Designing a minibinder for an F420-dependent NADP oxidoreductase

The target is a coenzyme F420-dependent NADP oxidoreductase from Actinomycetes, possibly just one domain of it. Its site comprises a strand at the start of the chain, the flanking helices and nearby loops.

Target sequence: MVVDATNPINETYSDLAITGTSGAEAVQQAVGAVPVVKAFNTVFASRYAAPTENGQPLQLLLAGDDADARARVAELATSLGFAPLDAGGLRLARSLEEIAFLNITLNATKGWAWQSAFQLVGPTA

Starting binder, 86 residues: GPRVATVELPEDDPEDTLSEADEAAIRSADIVIIRRASSDPPFDDGRALVKALRKHKGEFVVILAGDSYDLERVERVAKKVVEAAR

Backbone model:
């Protein structure tokens, strides 16, 4: 399987390189029948060594059209200490790319230290 | 445990050429990590993922981006890696 952890941002850093679809969906078209999972793109490198905040694992968002591939990526995320959040189909990869772009943009424009992460708070079970 | 290959694409090759050694490593590995040689702090440089992936069974190709690239480059790299993995 292919795990797409990229954030394809335009050269001016003003937007994603593609809108209306996603980089991960383009990768899926490019590789044909090989399953593609969008994952790891929403978490900065600085958080991988200790992916916790306030005693809770950081969420790792993932999306893909192959359910077995999503389950295997979720297992990998769990082994790294993340709480995997399976968003479902690959159509949601554009949402994952936008969430990452927002976090990147906030750090770049506000001068933060690349430590921030989005977390879905509330009843999720 | 699984064999992990890390392939670093040089920033000065606009074609993202895979070397013969890279293709051989991709074919023999259970897990392949593809990244650009970049100091961009937003993303993992692959070290944490390599450590975790050595504990897991299965074939993963993880594509990591550098600072800036376009969609055509991501597509090209993905195609080349999948073809090399055959």
């Amino acid at each position: 399987m292919v795990v797409d952890a990229t954030n394809p941002i335009n050269e001016t850093y003003s937007d994603l390189a593609i809108t209306g679809t996603s980089g991960a969906e383009a990768v899926q078209q490019a590789v044909g029948a090989v399953p593609v999972v969008k994952a790891f793109n929403t978490v900065f490198a600085s958080r991988y060594a200790a992916p916790t905040e306030n005693g809770q694992p950081l969420q790792l968002l993932l999306a893909g059209d192959d359910a077995d591939a999503r389950a295997r990526v979720a297992e990998l995320a769990t082994s790294l200490g993340f709480a995997p959040l399976d968003a479902g189909g690959l159509r949601l990869a554009r949402s994952l790319e936008e969430i990452a772009f927002l976090n990147i943009t906030l750090n770049a424009t506000k001068g933060w230290a690349w430590q921030s992460a989005f977390q879905l708070v509330g009843p999720t079970a | 445990g699984p064999r992990v290959a890390t392939v670093e694409l040089p920033e000065d090759d606009p074609e993202d050429t895979l070397s013969e050694a890279d293709e051989a490593a991709i074919r023999s590995a259970d897990i392949v990590i593809i990244r650009r040689a970049s100091s961009d702090p937003p993303f993992d440089d692959g070290r944490a993922l390599v450590k975790a992936l050595r504990k897991h069974k299965g074939e993963f190709v993880v594509i990591l981006a550098g600072d800036s690239y376009d969609l055509e480059r991501v597509e090209r790299v993905a195609k080349k890696v999948v073809e090399a993995a055959r």

Every structure and outcome here is computed, and no statement about binding has been tested by experiment. Each design is made from, and compared with, the best so far, called the incumbent.

What happens on changing the binder's aspartate 44 to tryptophan? The replacement is predicted to be harmful. Asp44, in a loop, rests against target Ala45, whereas the large ring only grazes Ala5 and Ala45. Binder Phe43 gains contacts with target Phe44, Ala45 and Ile104, so contacts alone do not explain the decline.

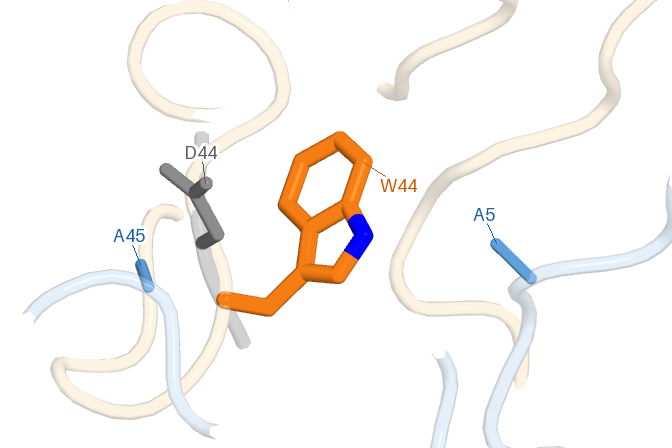
Aspartate 44 to tryptophan near target Ala5 and Ala45, with the old binder laid onto the new pose; old side chains are gray, new ones orange and target residues blue. The close-ups each come from a single predicted structure, whose polar contacts are dashed; the description keeps to bonds found in a majority of the models.

How about leucine 49 to methionine, isoleucine 63 to valine and glutamate 75 to aspartate? Together they are predicted to be harmful. In the incumbent, helical Leu49 meets target Phe40 and Tyr48, Ile63 pairs with the target's strand, and helical Glu75 lies against target Ala26 and Ala30. The new design has no reliable placement, and no single replacement can be blamed.

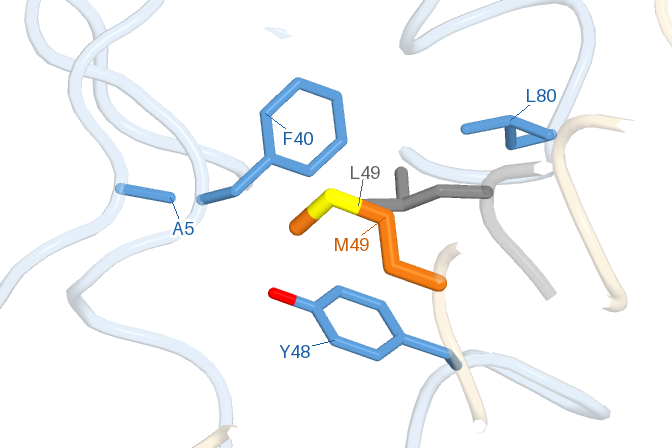
Leucine 49 to methionine, with target Ala5, Phe40, Tyr48 and Leu80.

What follows from phenylalanine 43 to glutamine, aspartate 44 to phenylalanine and valine 61 to tryptophan? The prediction is harmless, with no real gain. Gln43 hydrogen bonds to target Asn7 and Ala45, and the new ring at 44 reaches target Ala5, Phe40 and Tyr48. Trp61 spreads toward target Arg72 and Leu76 but lacks valine's backbone bonds to Met1 and Val3. Binder Leu49 also leaves target Tyr48, so gains and losses may cancel.

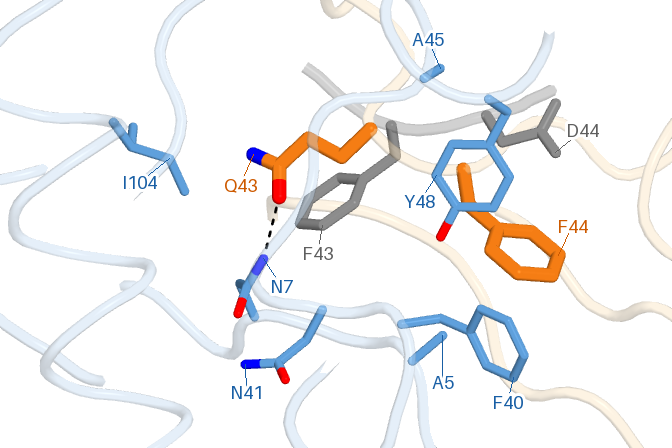
Phenylalanine 43 to glutamine and aspartate 44 to phenylalanine, with target Ala5, Asn7, Phe40, Ala45 and Tyr48.

What does alanine 78 to glutamine do? It is predicted to be harmful. This helical alanine just brushes target Val27 and Val31, and with glutamine the binder finds no dependable pose. A longer, polar side chain probably fits poorly beside those valines.

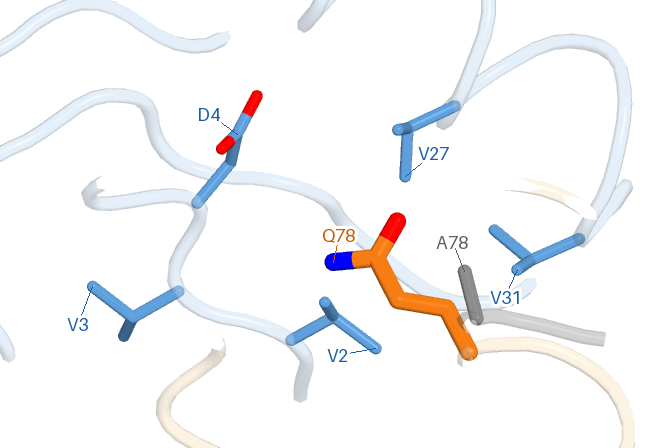
Alanine 78 to glutamine, with target Val2, Val27 and Val31.

And valine 62 to isoleucine? This one is predicted to be harmless. On the binder's pairing strand, the extra carbon turns a glancing contact with target Val3 into packing, apparently too little to matter. The incumbent stays.

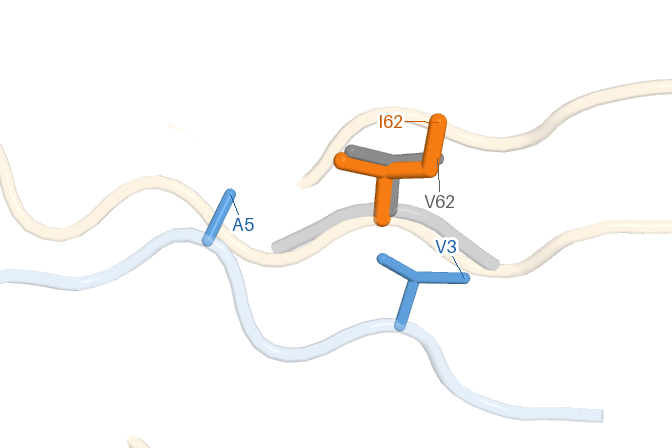
Valine 62 to isoleucine, with target Val3 and Ala5.

Further along that strand, how does alanine 65 to valine fare? The prediction is harmful. Ala65 sits against target Thr6, while the valine design cannot be placed with confidence. There may be no room for a branched side chain.

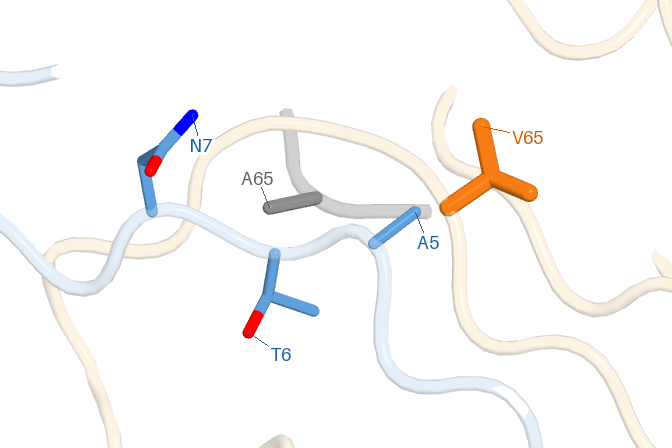
Alanine 65 to valine, laid onto the earlier pose, with target Ala5, Thr6 and Asn7.

What comes of glycine 58 to aspartate with valine 61 to glutamate? The pair is predicted to be very harmful. Loop residue Gly58 skims target Arg72, and Val61 packs against target Val2 while pairing with its strand. No trustworthy pose remains. Burying a charge at 61 or losing glycine's flexibility could be responsible.

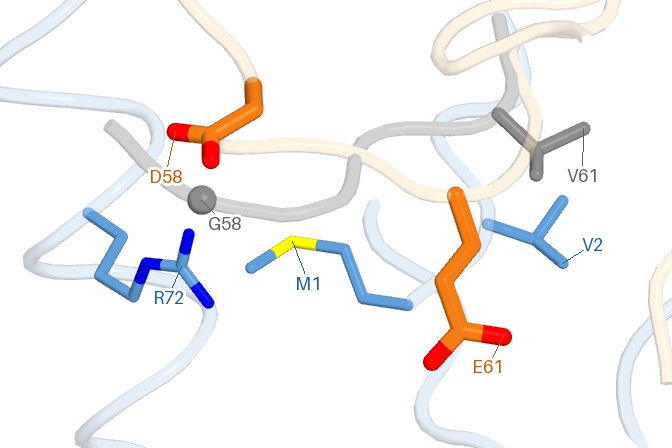
Valine 61 to glutamate and glycine 58 to aspartate, with target Met1, Val2 and Arg72.

Does leucine 71 to methionine matter? It is predicted to be harmless and is not kept. Both helical side chains cover target Ile18 and Gly23, and methionine trades Ala26 for Pro8. Either hydrophobic residue seems to serve.

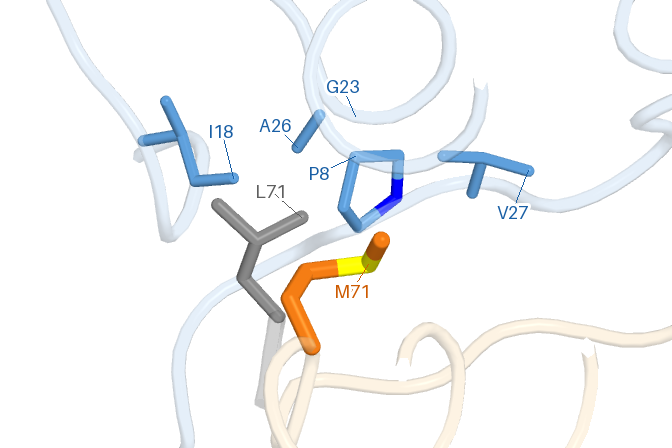
Leucine 71 to methionine, with target Pro8, Ile18, Gly23 and Ala26.

What of serine 68 to valine? Again the prediction is harmless, leaving the incumbent in place. The loop serine barely reaches target Glu11 and Tyr13, and valine barely reaches Ile9, so the position probably contributes little.

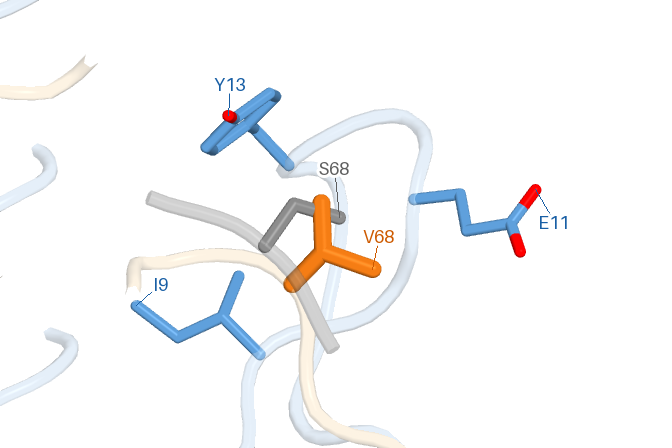
Serine 68 to valine, with target Ile9, Glu11 and Tyr13.

How do proline 42 to valine and lysine 57 to aspartate perform? These loop replacements are predicted to be harmless, without advantage. Valine keeps proline's nonpolar contact with target Trp114, and neither residue at 57 steadily touches the target.

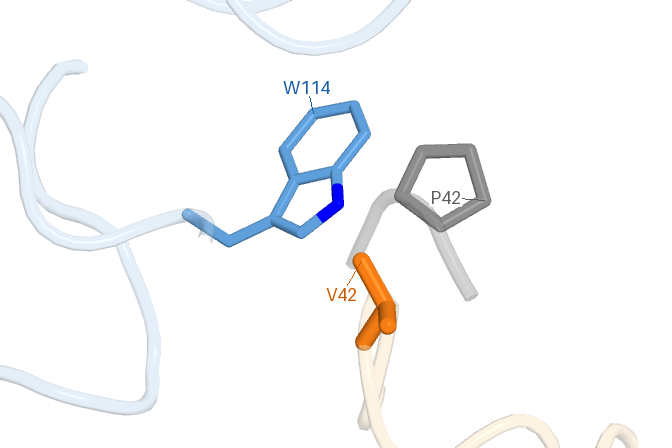
Proline 42 to valine beside target Trp114, with the old binder laid onto the new pose.

What is the effect of glutamate 75 to alanine? It is predicted to be helpful, and this design becomes the incumbent. Glutamate presses on target Ala26 and Ala30, whereas alanine lightly touches them and Val27. Removing a charge from this nonpolar face is a plausible benefit, and alanine suits a helix. Binder Phe43 also reaches target Ile104, and binder Asp67 hydrogen bonds to target Tyr13.

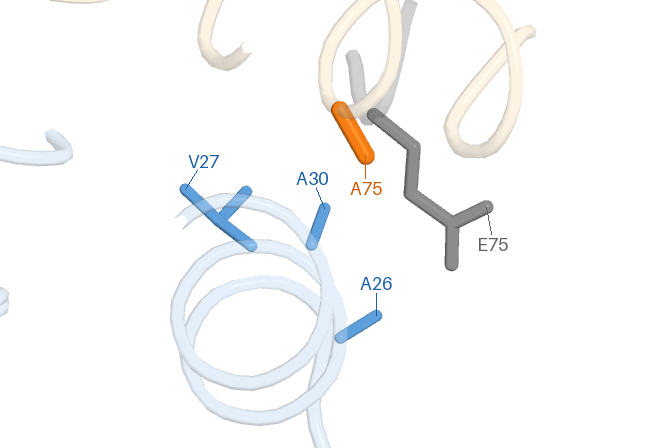
Glutamate 75 to alanine, with target Ala26, Val27 and Ala30.

What about alanine 65 to threonine with alanine 75 to phenylalanine? The combination is predicted to be severely harmful. Light contacts become closer ones, Thr65 with target Thr6 and Phe75 with target Ala26 and Val27, but binder Leu71 and Lys79 lose target Gly23 and Ala30, respectively. The ring may prop the helices apart, though threonine, branched like the earlier valine, is also suspect.

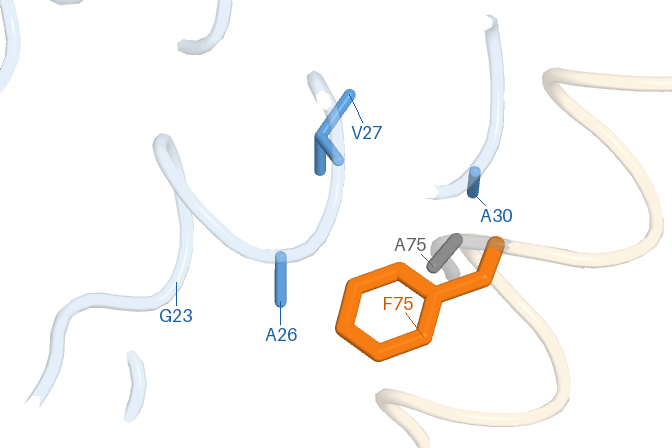
Alanine 75 to phenylalanine, with target Gly23, Ala26, Val27 and Ala30.

Where do valine 32 to phenylalanine, arginine 35 to alanine and alanine 48 to lysine lead? They are predicted to be very helpful, and all three carry forward. The pose shifts, bringing the binder's second strand, where 32 and 35 had no steady contact, against the target. Phe32 makes backbone hydrogen bonds with target Met1 and Val3, and Ala35 grazes target Ala5 and Thr6. Binder Asp30 bonds to target Met1 and forms a salt bridge with Arg72. Helical Lys48 keeps alanine's contacts with target Ala45 and Tyr48. The new pairing probably drives the gain, but the credit cannot be divided.

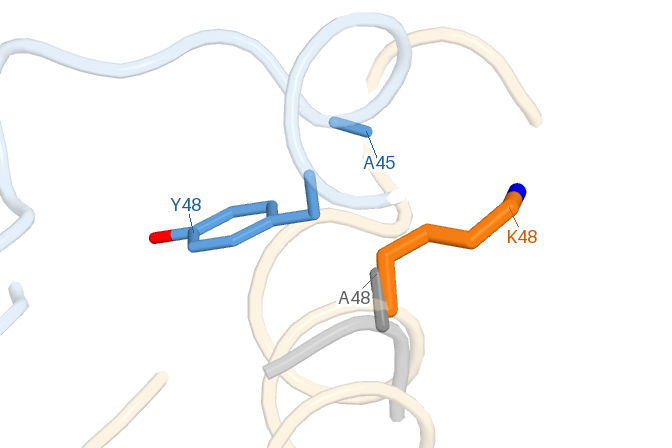
Alanine 48 to lysine, with target Ala45 and Tyr48.

How do aspartate 44 to histidine, lysine 48 to methionine and histidine 56 to glutamine compare? They are predicted to be harmless, and the incumbent stands. His44 sits closer to target Ala45, while Met48 matches lysine's contacts, suggesting that the charge is dispensable. Gln56 keeps the loop against target Ser79 and Leu80, adding a hydrogen bond to the serine without evident benefit.

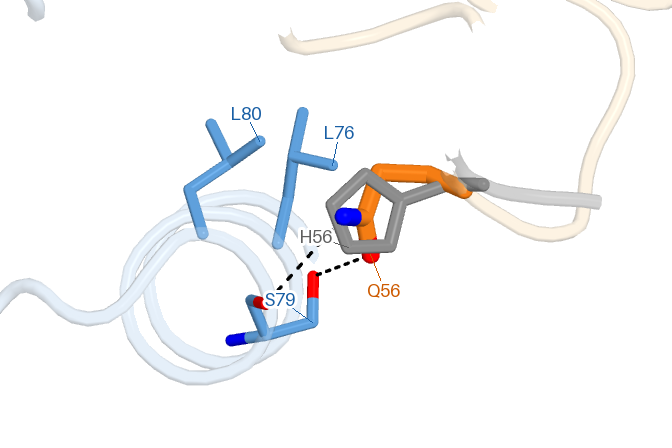
Histidine 56 to glutamine, with target Leu76, Ser79 and Leu80.

What results from glutamate 23 to lysine with glutamate 59 to isoleucine? The pair is predicted to be helpful and yields a new incumbent. Helical position 23 has no steady target contact either way. On the third strand, Ile59 packs against target Leu76, which glutamate did not. Binder His56 also moves onto Leu76, loosening its hold on Ser79. Covering that leucine is the likelier cause, although an electrostatic effect of Lys23 remains possible.

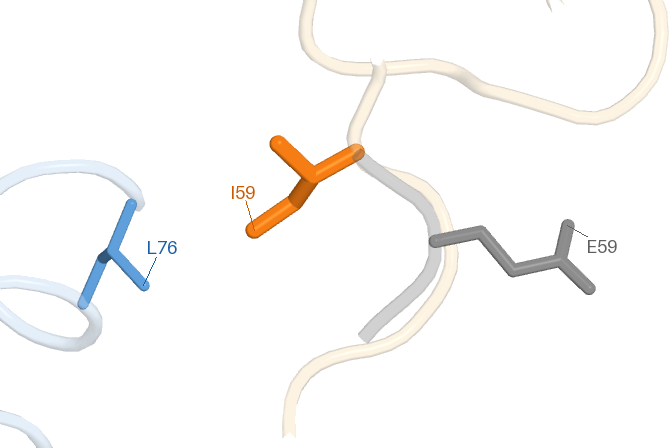
Glutamate 59 to isoleucine, with target Leu76.

What happens with aspartate 44 to glutamate, alanine 52 to glutamate and alanine 78 to glycine? The set is predicted to be harmless, with nothing gained. Position 44 still only skims target Ala45. Helical Glu52 packs against target Tyr48 and Ala49, where alanine brushed Tyr48 and Leu80. Gly78 retains just a faint contact with target Val31, consistent with that position tolerating small residues.

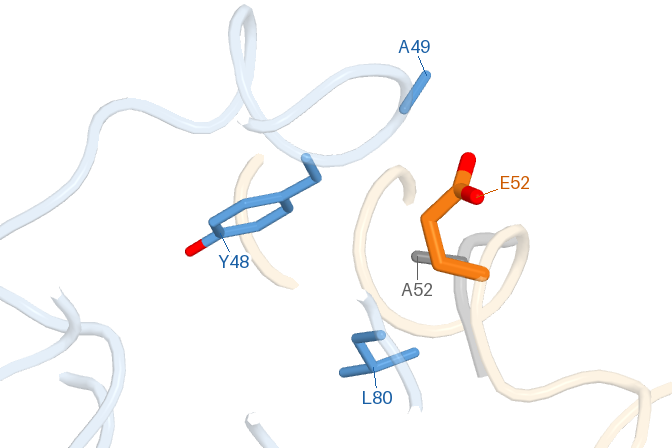
Alanine 52 to glutamate, with target Tyr48, Ala49 and Leu80.

The best design overall is therefore the incumbent carrying Lys23, Phe32, Ala35, Lys48, Ile59 and Ala75. It is predicted to be far better than the start, with a confidently modelled interface.

Its sequence: GPRVATVELPEDDPEDTLSEADKAAIRSADIFIIARASSDPPFDDGRKLVKALRKHKGIFVVILAGDSYDLERVARVAKKVVEAAR

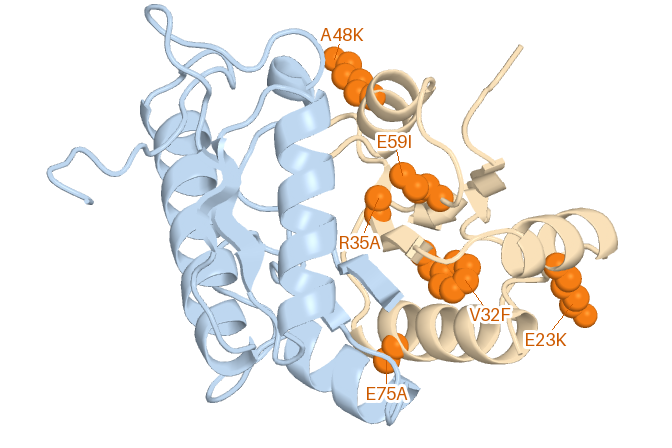
The final complex, with the target pale blue, the binder pale orange and side chains that differ from the start as orange spheres.

The predictions favor a binder that pairs its backbone with target Met1, Val3 and Ala5, here through Asp30, Phe32 and Ile34, with an acidic side chain facing target Arg72. Around that strand they favor nonpolar cover: binder Pro41, Pro42 and Phe43 on target Trp114, Leu49 on Phe40 and Tyr48, Leu53 and Ile59 on Leu76, Leu71 on Ile18 and Ala26, and Val82 on Val31 and Val34. Binder position 56 suits a polar residue that can hydrogen bond to target Ser79.

They also favor small residues at binder positions 65, 75 and 78. They weigh against branching at 65, glutamate at 75, glutamine at 78 and tryptophan at 44 and, less certainly because those replacements came with others, against a ring at 75 or acidic residues at 58 and 61. Extra contacts alone do not ensure a better predicted binder.